# Reading a Minibinder Interface on TruD, Mutation by Mutation

The surface that this binder covers combines a nonpolar centre, built from isoleucine, phenylalanine and proline side chains, with a surround of lysines, aspartates and glutamates. It belongs to the TRUD domain of the probable tRNA pseudouridine synthase D from Methanococcus aeolicus, an enzyme family that converts a uridine in tRNA to pseudouridine. Structures and outcomes alike are computed here; no experiment has tested any of them.

Target sequence: YILNYYGTQRFGTFRPITHIVGKFIYNRDFESAFYTYCGAPINETGVVKEAREMVDNGEFEKALKLFPKKSYYNEIKMIRHYIKTGNYKECFKVLPPQLSSMFVNAYQSYLFNEMINIRHRDYSFDILDGDVVEEGAPTGNILGSDTILSDGIQGDIEKYIIEKENLDLKKFKIEDYGNFPGTRRKLITK

Starting binder sequence: MKRMRPMLEKLTLQEVKDFKKELMALIDEQIAAAKENGEDPSEIEAARAENEAVIDEGIAILEAQQ

This is the structural model for those sequences.
């Protein structure tokens, strides 16, 4: 079997920040989410690094002049909308709905990968008492607003993550943004 | 790097460690790709060093808070 991790595409193949933006949105910290997505140079170089630095400094018009128009269309749209509205949350609404949903989905995926890490390190992927089984494999929760926790050892892992992240699962229903109800996912695949 | 420190301070220690691991791996891929294409990787290598230093400082701060 193979460990059923979410891969780098889920979290960003260039800037690995998609789940971090998602955590900030989950916490209603749209300011931090905005600057993490539009600003915060990490591994950027050249004009893109400069553009993101201008965002961080609040020099939004300078940032707009620097961002390459074609490849950074989403950042540009968000920055223009912030200039117009002064509202960080509204800036995320100008994105395609699939993209705006991906941030919170990536945070949920990060937490699921951590369940696999704990199960692999401290237990096993044998079917344990209380497991919910799909196609002969144990499953775990992608934690969300409608999650019913697992029983047994997997339930203990899920509760540990909830405590460690200080989660209130009802907060995955985000007013005027989206609802992220969660689902079950196999911990291993063939 | 003005926003990286405040961003890291809002994460758990494990989240910052995971971020470092993923980011360093991606930057190493960028360096390797630049070398394979005959491009100068020095700006990317400088970004790697700067990011690692900022992230390690953030880790030290979070560890001191435990």
């Amino acid at each position: 079997y193979i460990l059923n991790y979410y891969g780098t595409q889920r979290f960003g193949t260039f800037r690995p920040i998609t789940h971090i933006v998602g955590k900030f949105i989950y916490n209603r910290d749209f300011e931090s989410a905005f600057y993490t997505y539009c600003g915060a140079p990490i591994n950027e170089t050249g004009v893109v690094k400069e553009a993101r630095e201008m965002v961080d400094n609040g020099e939004f018009e300078k940032a707009l002049k620097l961002f390459p128009k074609k490849s950074y269309y989403n950042e540009i749209k968000m920055i223009r909308h912030y200039i117009k509205t002064g509202n960080y949350k509204e800036c995320f609404k100008v994105l395609p709905p699939q993209l705006s949903s991906m941030f919170v989905n990536a945070y949920q995926s990060y937490l699921f990968n951590e369940m696999i890490n704990i199960r692999h390190r401290d237990y096993s992927f044998d079917i344990l008492d209380g497991d919910v089984v799909e196609e002969g494999a144990p499953t775990g929760n992608i934690l969300g607003s409608d999650t019913i926790l697992s029983d047994g050892i997997q339930g203990d892992i899920e509760k540990y993550i909830i405590e460690k992240e200080n989660l209130d699962l009802k907060k995955f229903k985000i007013e005027d943004y989206g609802n992220f109800p969660g689902t079950r996912r196999k911990l291993i695949t063939k | 790097m003005k926003r990286m420190r405040p961003m890291l301070e809002k994460l758990t220690l494990q989240e910052v460690k995971d971020f470092k691991k993923e980011l360093m791996a991606l930057i190493d891929e960028q360096i390797a790709a630049a070398k394979e294409n005959g491009e100068d990787p020095s700006e990317i290598e400088a970004a790697r060093a700067e990011n690692e230093a900022v992230i390690d400082e953030g880790i030290a701060i979070l560890e001191a808070q435990q």

The binder is a 66-residue chain of three helices. In the starting model, binder residues M7, L11, F19, L23, L26 and I27 lie against target residues that include I20, F24, P16, F14, I42 and N43. Around them, binder K10 pairs with target D29, binder E15 with target K23, and binder E50 with target K49. Each mutant below is compared with the incumbent, the best design so far.

## R3Q

Binder R3, on helix 1, lies against target Y35, A40 and D56. What happens when the mutation R3Q replaces its positive charge with a neutral amide?

The result is a predicted loss, and the incumbent stays. Q3 still touches Y35, A40 and D56, so the contacts do not explain the drop.

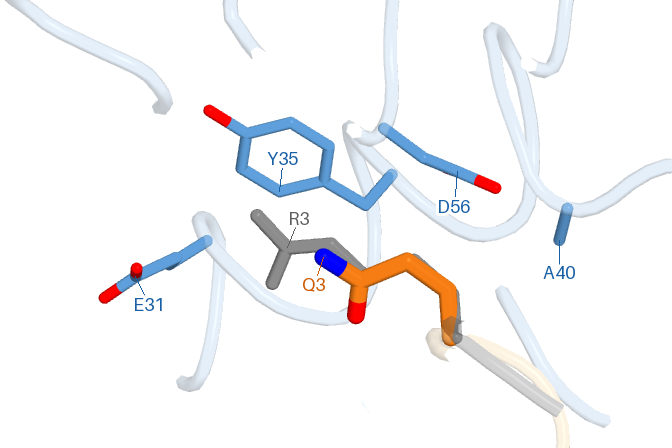
R3Q, with the old side chain in gray, the new one in orange and target residues E31, Y35, A40 and D56 in blue. Only one of the repeated predictions is pictured each time, with dashes for its possible hydrogen bonds; the discussion ignores those that don't recur across predictions.

## M4I and E15W

Two mutations arrive together. Binder M4 sits on target I42, while binder E15 on helix 2 forms a salt bridge with K23, touches K23 and Y110, and lies near the like-charged E165. How does the double mutant fare with I4 and W15?

It suffers a large predicted loss, so neither mutation is kept. The whole binder shifts to a different pose, with I4 against S32 and W15 against F11, P16, H19 and Y110. Losing the negative charge that pairs with K23 may contribute, but the two mutations cannot be separated here.

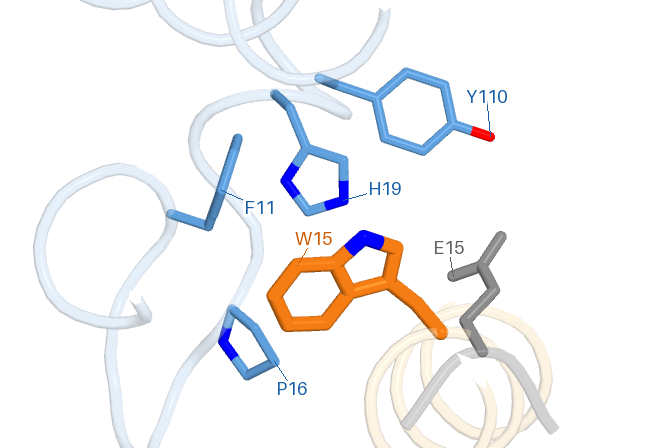
E15W, with the old binder laid onto the new pose, near target residues F11, P16, H19 and Y110.

## A47M

Binder A47, on helix 3, makes only marginal contact with target I42. Does a longer, flexible, nonpolar side chain do more here?

There is a predicted gain, and A47M joins the incumbent. M47 reaches N43 and T45, and binder L11 now also touches F24. In exchange, binder E43 loses its hydrogen bond to the backbone of G46, and the N51 side chain gives up I42 to hydrogen-bond with the backbone of N43. The likely reason for the gain is the extra surface that methionine covers.

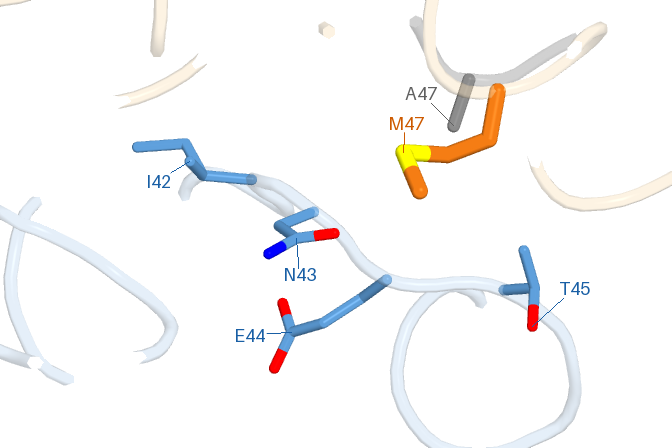
A47M beside target residues I42, N43, E44 and T45.

## R3Q, with M47 in place

Binder R3 still touches Y35, A40 and D56. Does the same mutation, R3Q, behave the same way in the new incumbent?

This time there is no clear predicted change, and R3 is retained. Q3 keeps only D56, while M47 adds a contact with E44. Oddly, more contact is lost at position 3 than in the first R3Q mutant, yet the outcome is milder. The contacts do not settle why.

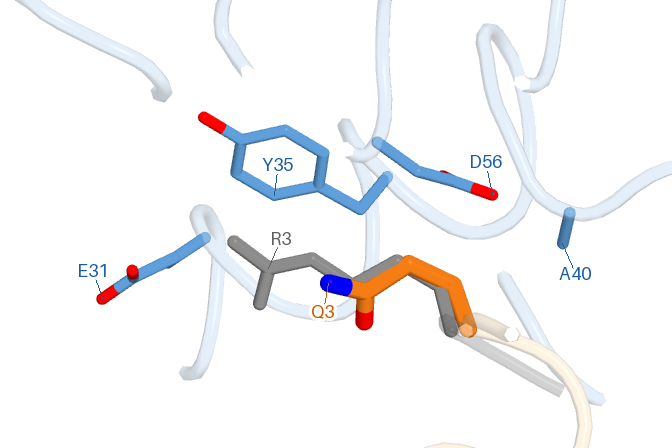
R3Q in the M47 background, with target residues E31, Y35, A40 and D56.

## E43P

Binder E43, on helix 3, now touches only target T45. What does it cost to replace it with proline, which has no charge and a rigid ring?

The prediction is essentially level, and E43 remains. P43 has no lasting contact with the target, which suggests that the glutamate's touch on T45 contributes little.

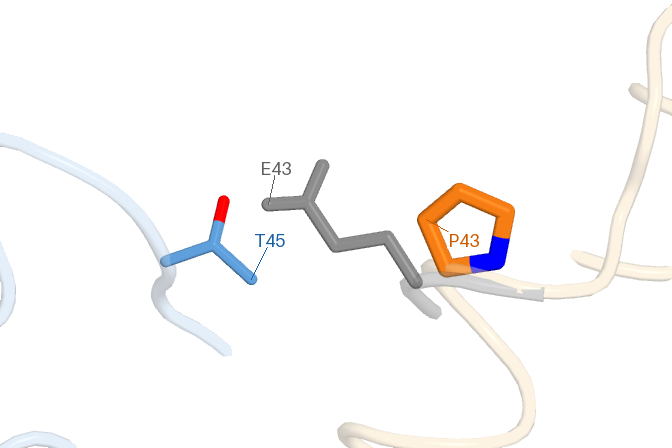
E43P near target residue T45.

## M4F and I55V

Binder M4 rests on target I42; binder I55, on helix 3, has no lasting contact with the target. What follows when M4F and I55V are made together?

The pair brings a predicted gain, and both mutations are carried forward. F4 still rests on I42, V55 still touches nothing on the target, and binder R3 picks up a salt bridge with E31. An aromatic ring may suit nonpolar I42 well, but the mutant does not show how the credit divides.

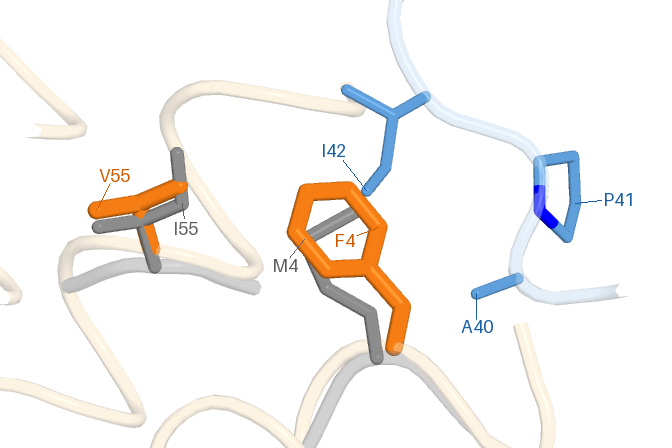
M4F and I55V, with target residues A40, P41 and I42.

## E22F

Binder E22, on helix 2, hydrogen-bonds to target T8 and lies against P16. Is a large aromatic side chain a better use of this position?

It makes no clear difference in the prediction, so E22 stays. F22 touches T8, F11, P16 and H19. The wider nonpolar and aromatic contact probably offsets the lost hydrogen bond without surpassing it.

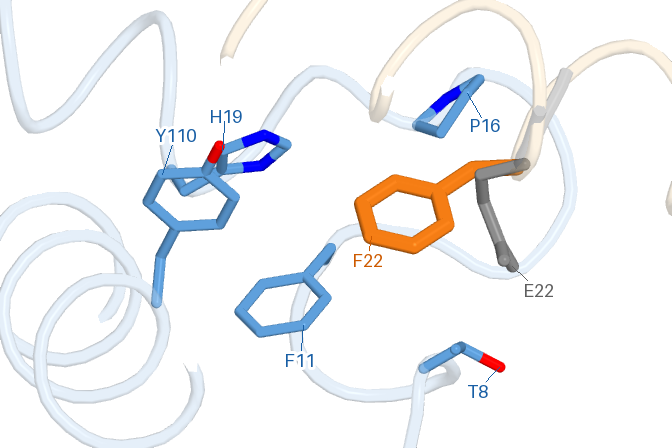
E22F among target residues T8, F11, P16, H19 and Y110.

## D18W and E50D

Binder D18 hydrogen-bonds to target Y110 and lies against it, with like-charged E114 close by. Binder E50 forms a salt bridge with K49. Can D18W and E50D together improve on that?

Predicted binding is about the same, and neither mutation is adopted. W18 spreads over F11, H19 and Y110, and binder Q14 gains hydrogen bonds to E114 and K164. Against this, D50 has no lasting contact with the target, and E22 loses its hydrogen bond to T8. These gains and losses may cancel, though the pair hides each mutation's share.

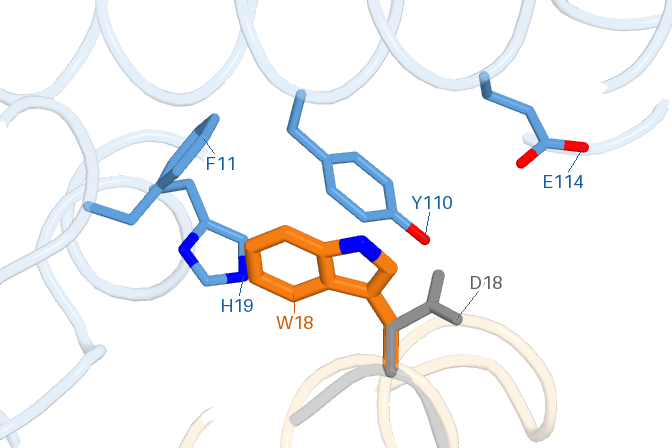
D18W beside target residues F11, H19, Y110 and E114.

## F4W and L11S

Binder F4 sits on target I42, and binder L11, in the loop after helix 1, lies against I20 and F24. What becomes of the mutant with a larger aromatic at position 4 and a small polar residue at position 11?

A large predicted loss follows, and the incumbent is unchanged. The model can no longer place the binder reliably, so there are no new contacts to interpret. Serine gives up nonpolar contact with I20 and F24, a plausible cause, but W4 could be equally responsible.

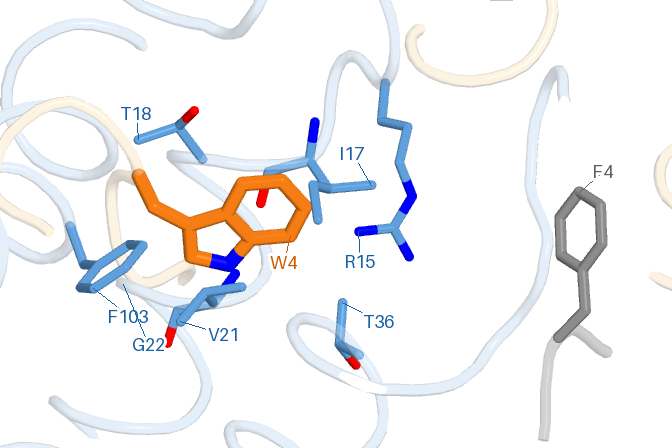
F4W laid onto the earlier design's pose, with target residues R15, I17, T18, V21, G22, T36 and F103.

## M1I and F4N

Binder M1 makes only marginal contact with target P41, E53 and D56, whereas F4 sits squarely on I42. How does the mutant carrying M1I and F4N compare?

It shows a large predicted loss, and both mutations are dropped. Again the binder has no dependable placement. Putting a polar amide against nonpolar I42 is the likelier problem, given how little M1 touches, but the pair leaves that unproven.

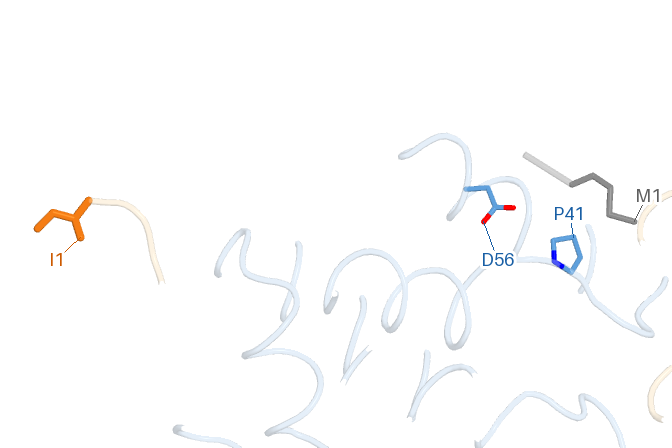
M1I laid onto the earlier design's pose, with target residues P41 and D56.

## L26S and I27Q

On helix 2, binder L26 lies against target T13, F14 and P16, and its neighbour I27 against N43. Could polar side chains serve here, given that N43 and T13 can both hydrogen-bond?

The answer is a large predicted loss, and the incumbent holds. The new hydrogen bonds do form: S26 to N43 and the backbone of T13, Q27 to N43. Even so, contact with F14 and P16 disappears, and binder R3 and M7 lose contacts elsewhere. The likely reason is that hydrogen bonds do not repay the lost nonpolar contact, although the two mutations are not separated.

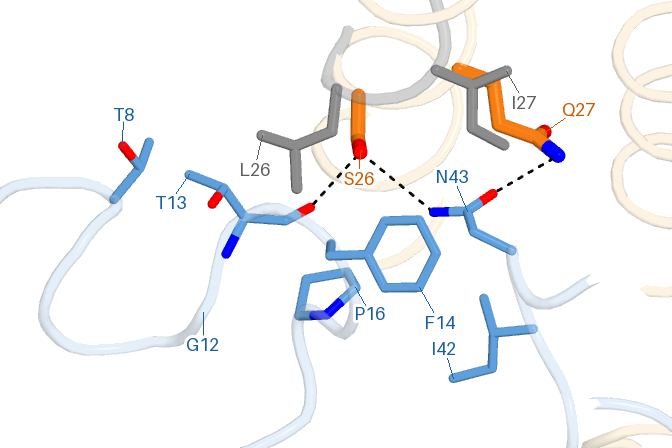
L26S and I27Q, with target residues T8, G12, T13, F14, P16, I42 and N43.

## R3M

Binder R3 now has a salt bridge with target E31, contacts with Y35, A40 and D56, and a hydrogen bond from its own backbone to D56. Does methionine, which has length but no charge, hold the position?

The prediction shows no clear change, and R3 stays. M3 keeps Y35, D56 and the backbone hydrogen bond, but loses E31 and A40. Binder K2 adds a backbone hydrogen bond to D56. The salt bridge with E31 therefore seems to matter little.

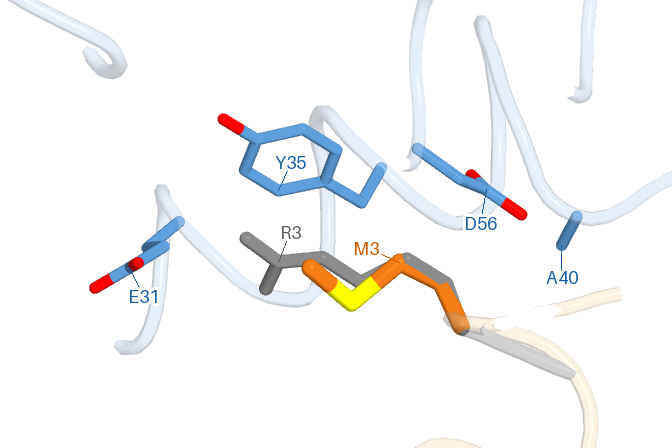
R3M near target residues E31, Y35, A40 and D56.

## R3F and L11Q

The same R3 contacts are at stake, along with those of binder L11 on target I20 and F24. What is the effect of an aromatic at position 3 combined with a polar amide at position 11?

This is a predicted loss, and neither mutation enters the incumbent. F3 is well occupied, touching S32, Y35, T36 and D56 and keeping the backbone hydrogen bond. Q11 only grazes I20, K23 and F24, and E22 loses its hydrogen bond to T8. The poor match between a polar amide and a nonpolar spot may be the cause, but R3F cannot be cleared.

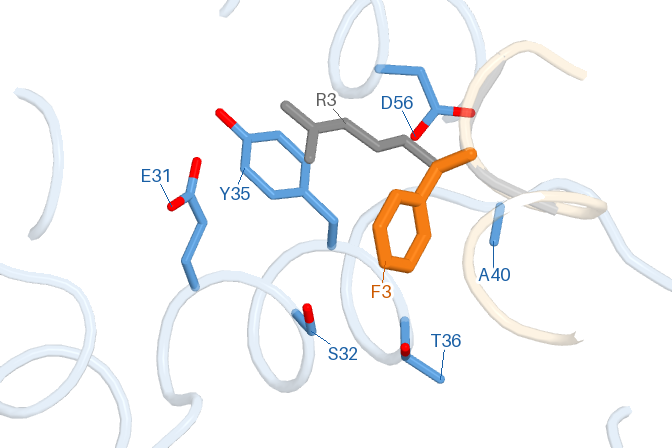
R3F among target residues E31, S32, Y35, T36, A40 and D56.

## F4I

Binder F4 sits on target I42. Must the side chain at this position be aromatic, or will a smaller nonpolar one do?

Isoleucine comes out level in the prediction, and F4 is kept. I4 touches A40 as well as I42. Binder R3 rearranges, trading its E31 salt bridge, its A40 contact and its own backbone hydrogen bond for a side-chain hydrogen bond to the backbone of D56. Nonpolar character seems to matter more here than an aromatic ring.

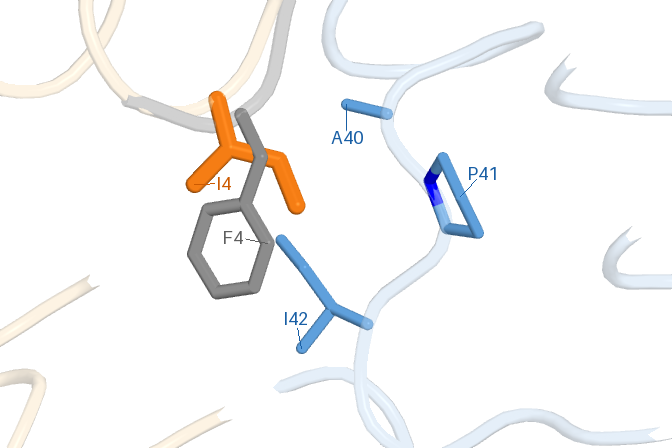
F4I beside target residues A40, P41 and I42.

## F4E

The same contact with target I42 is tested again, now with a negative charge. Can glutamate stand in for F4?

It cannot, according to the model: this is a large predicted loss, and F4 remains. The binder's placement becomes unreliable. With only one mutation present, the effect belongs to F4E, probably because a charged group is a poor partner for a nonpolar isoleucine.

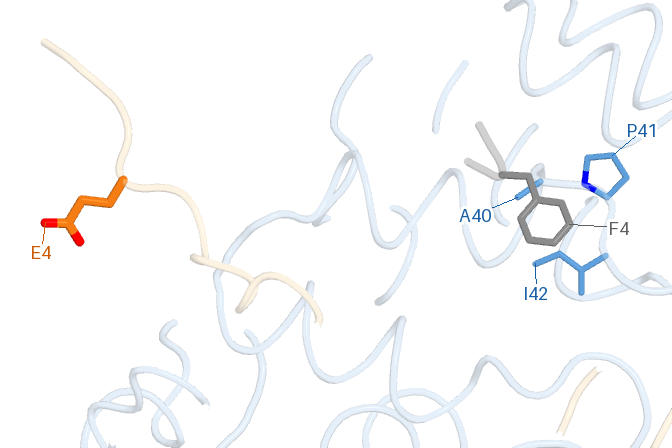
F4E laid onto the earlier design's pose, with target residues A40, P41 and I42.

## N51R

Binder N51, on helix 3, uses its side chain to hydrogen-bond with the backbone of target N43. Would a longer, positively charged side chain improve the grip?

The mutant takes a large predicted loss, and N51 is retained. R51 hydrogen-bonds to the backbone of I42 instead and lies against that residue. Meanwhile R3 loses its backbone hydrogen bond to D56, M7 loses I42, and E22 loses T8. Arginine's greater size may disturb the fit, but its local contacts alone do not account for so large a drop.

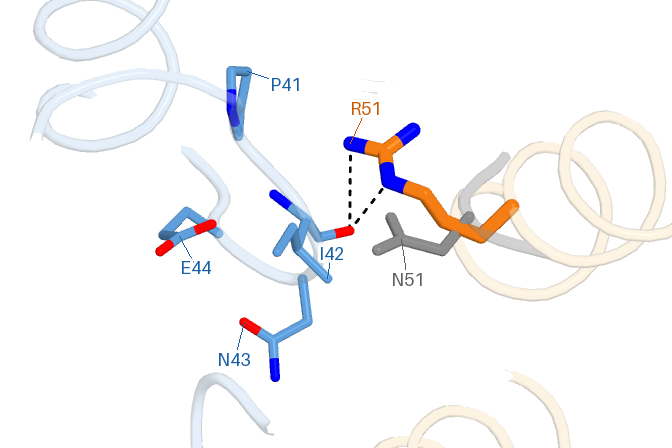
N51R near target residues P41, I42, N43 and E44.

## M1L and E50V

Binder M1 still makes only marginal contact with target P41, E53 and D56, and binder E50 holds its salt bridge with K49. What if both become nonpolar, branched residues?

A large predicted loss results, and the incumbent stands. Neither L1 nor V50 has lasting contact with the target. Q30 and N51 gain hydrogen bonds to the backbones of N43 and I42, while R3, M7 and E22 lose the same contacts as in the N51R mutant. Removing the negative charge facing K49 is a reasonable suspect, though M1L is not excluded.

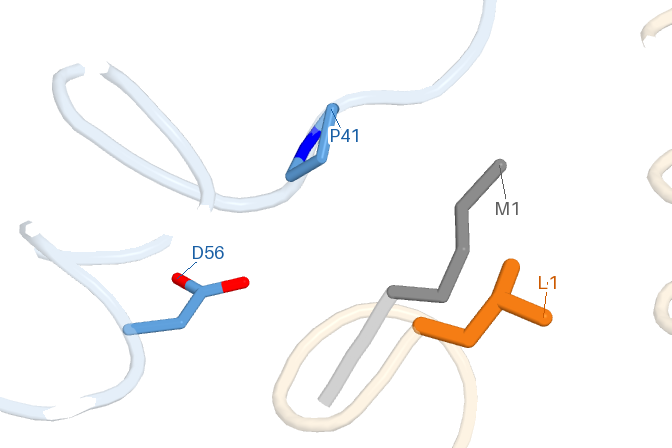
M1L near target residues P41 and D56.

## The design that stands

The best design overall is the starting binder with A47M, M4F and I55V, a large predicted gain over the start.

Final binder sequence: MKRFRPMLEKLTLQEVKDFKKELMALIDEQIAAAKENGEDPSEIEAMRAENEAVVDEGIAILEAQQ

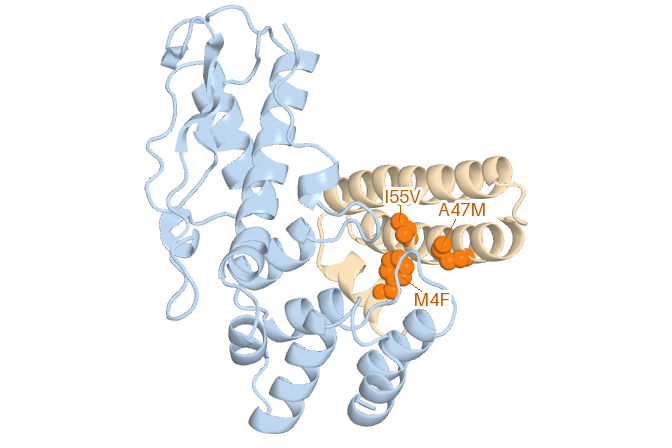
The whole final complex, with the target in pale blue, the binder in pale orange, and the side chains that differ from the start as orange spheres.

## What this target wants from a binder

The predictions favor a nonpolar core. Position 4 faces target I42 and wants a nonpolar side chain: phenylalanine and isoleucine score alike in the later background, while glutamate alone is badly disfavored. Asparagine and tryptophan also fail there, but only alongside other mutations. Position 47 rewards methionine, which reaches N43 and T45.

Positions 26 and 27 appear to need nonpolar side chains against T13, F14, P16 and N43, and position 11 appears to need one against I20 and F24. The evidence is consistent but comes only from paired mutations. M7, F19 and L23 extend the same core in the model, though no mutation tests them.

Around the core, N51 is best left as asparagine rather than arginine. Negative charges at 15, facing K23, and at 50, facing K49, look worth keeping, again with the doubt that paired mutations bring. K10 pairs with D29 but is untested.

Other positions are more forgiving. Position 22 accepts glutamate or phenylalanine, and position 43 accepts glutamate or proline. Position 3 takes methionine without clear change, and glutamine with a result that depends on the background. D18W is tolerated together with E50D.

What to avoid, then, is a polar or charged side chain against the nonpolar centre, even when it can form new hydrogen bonds, and the removal of a charge that already faces its opposite.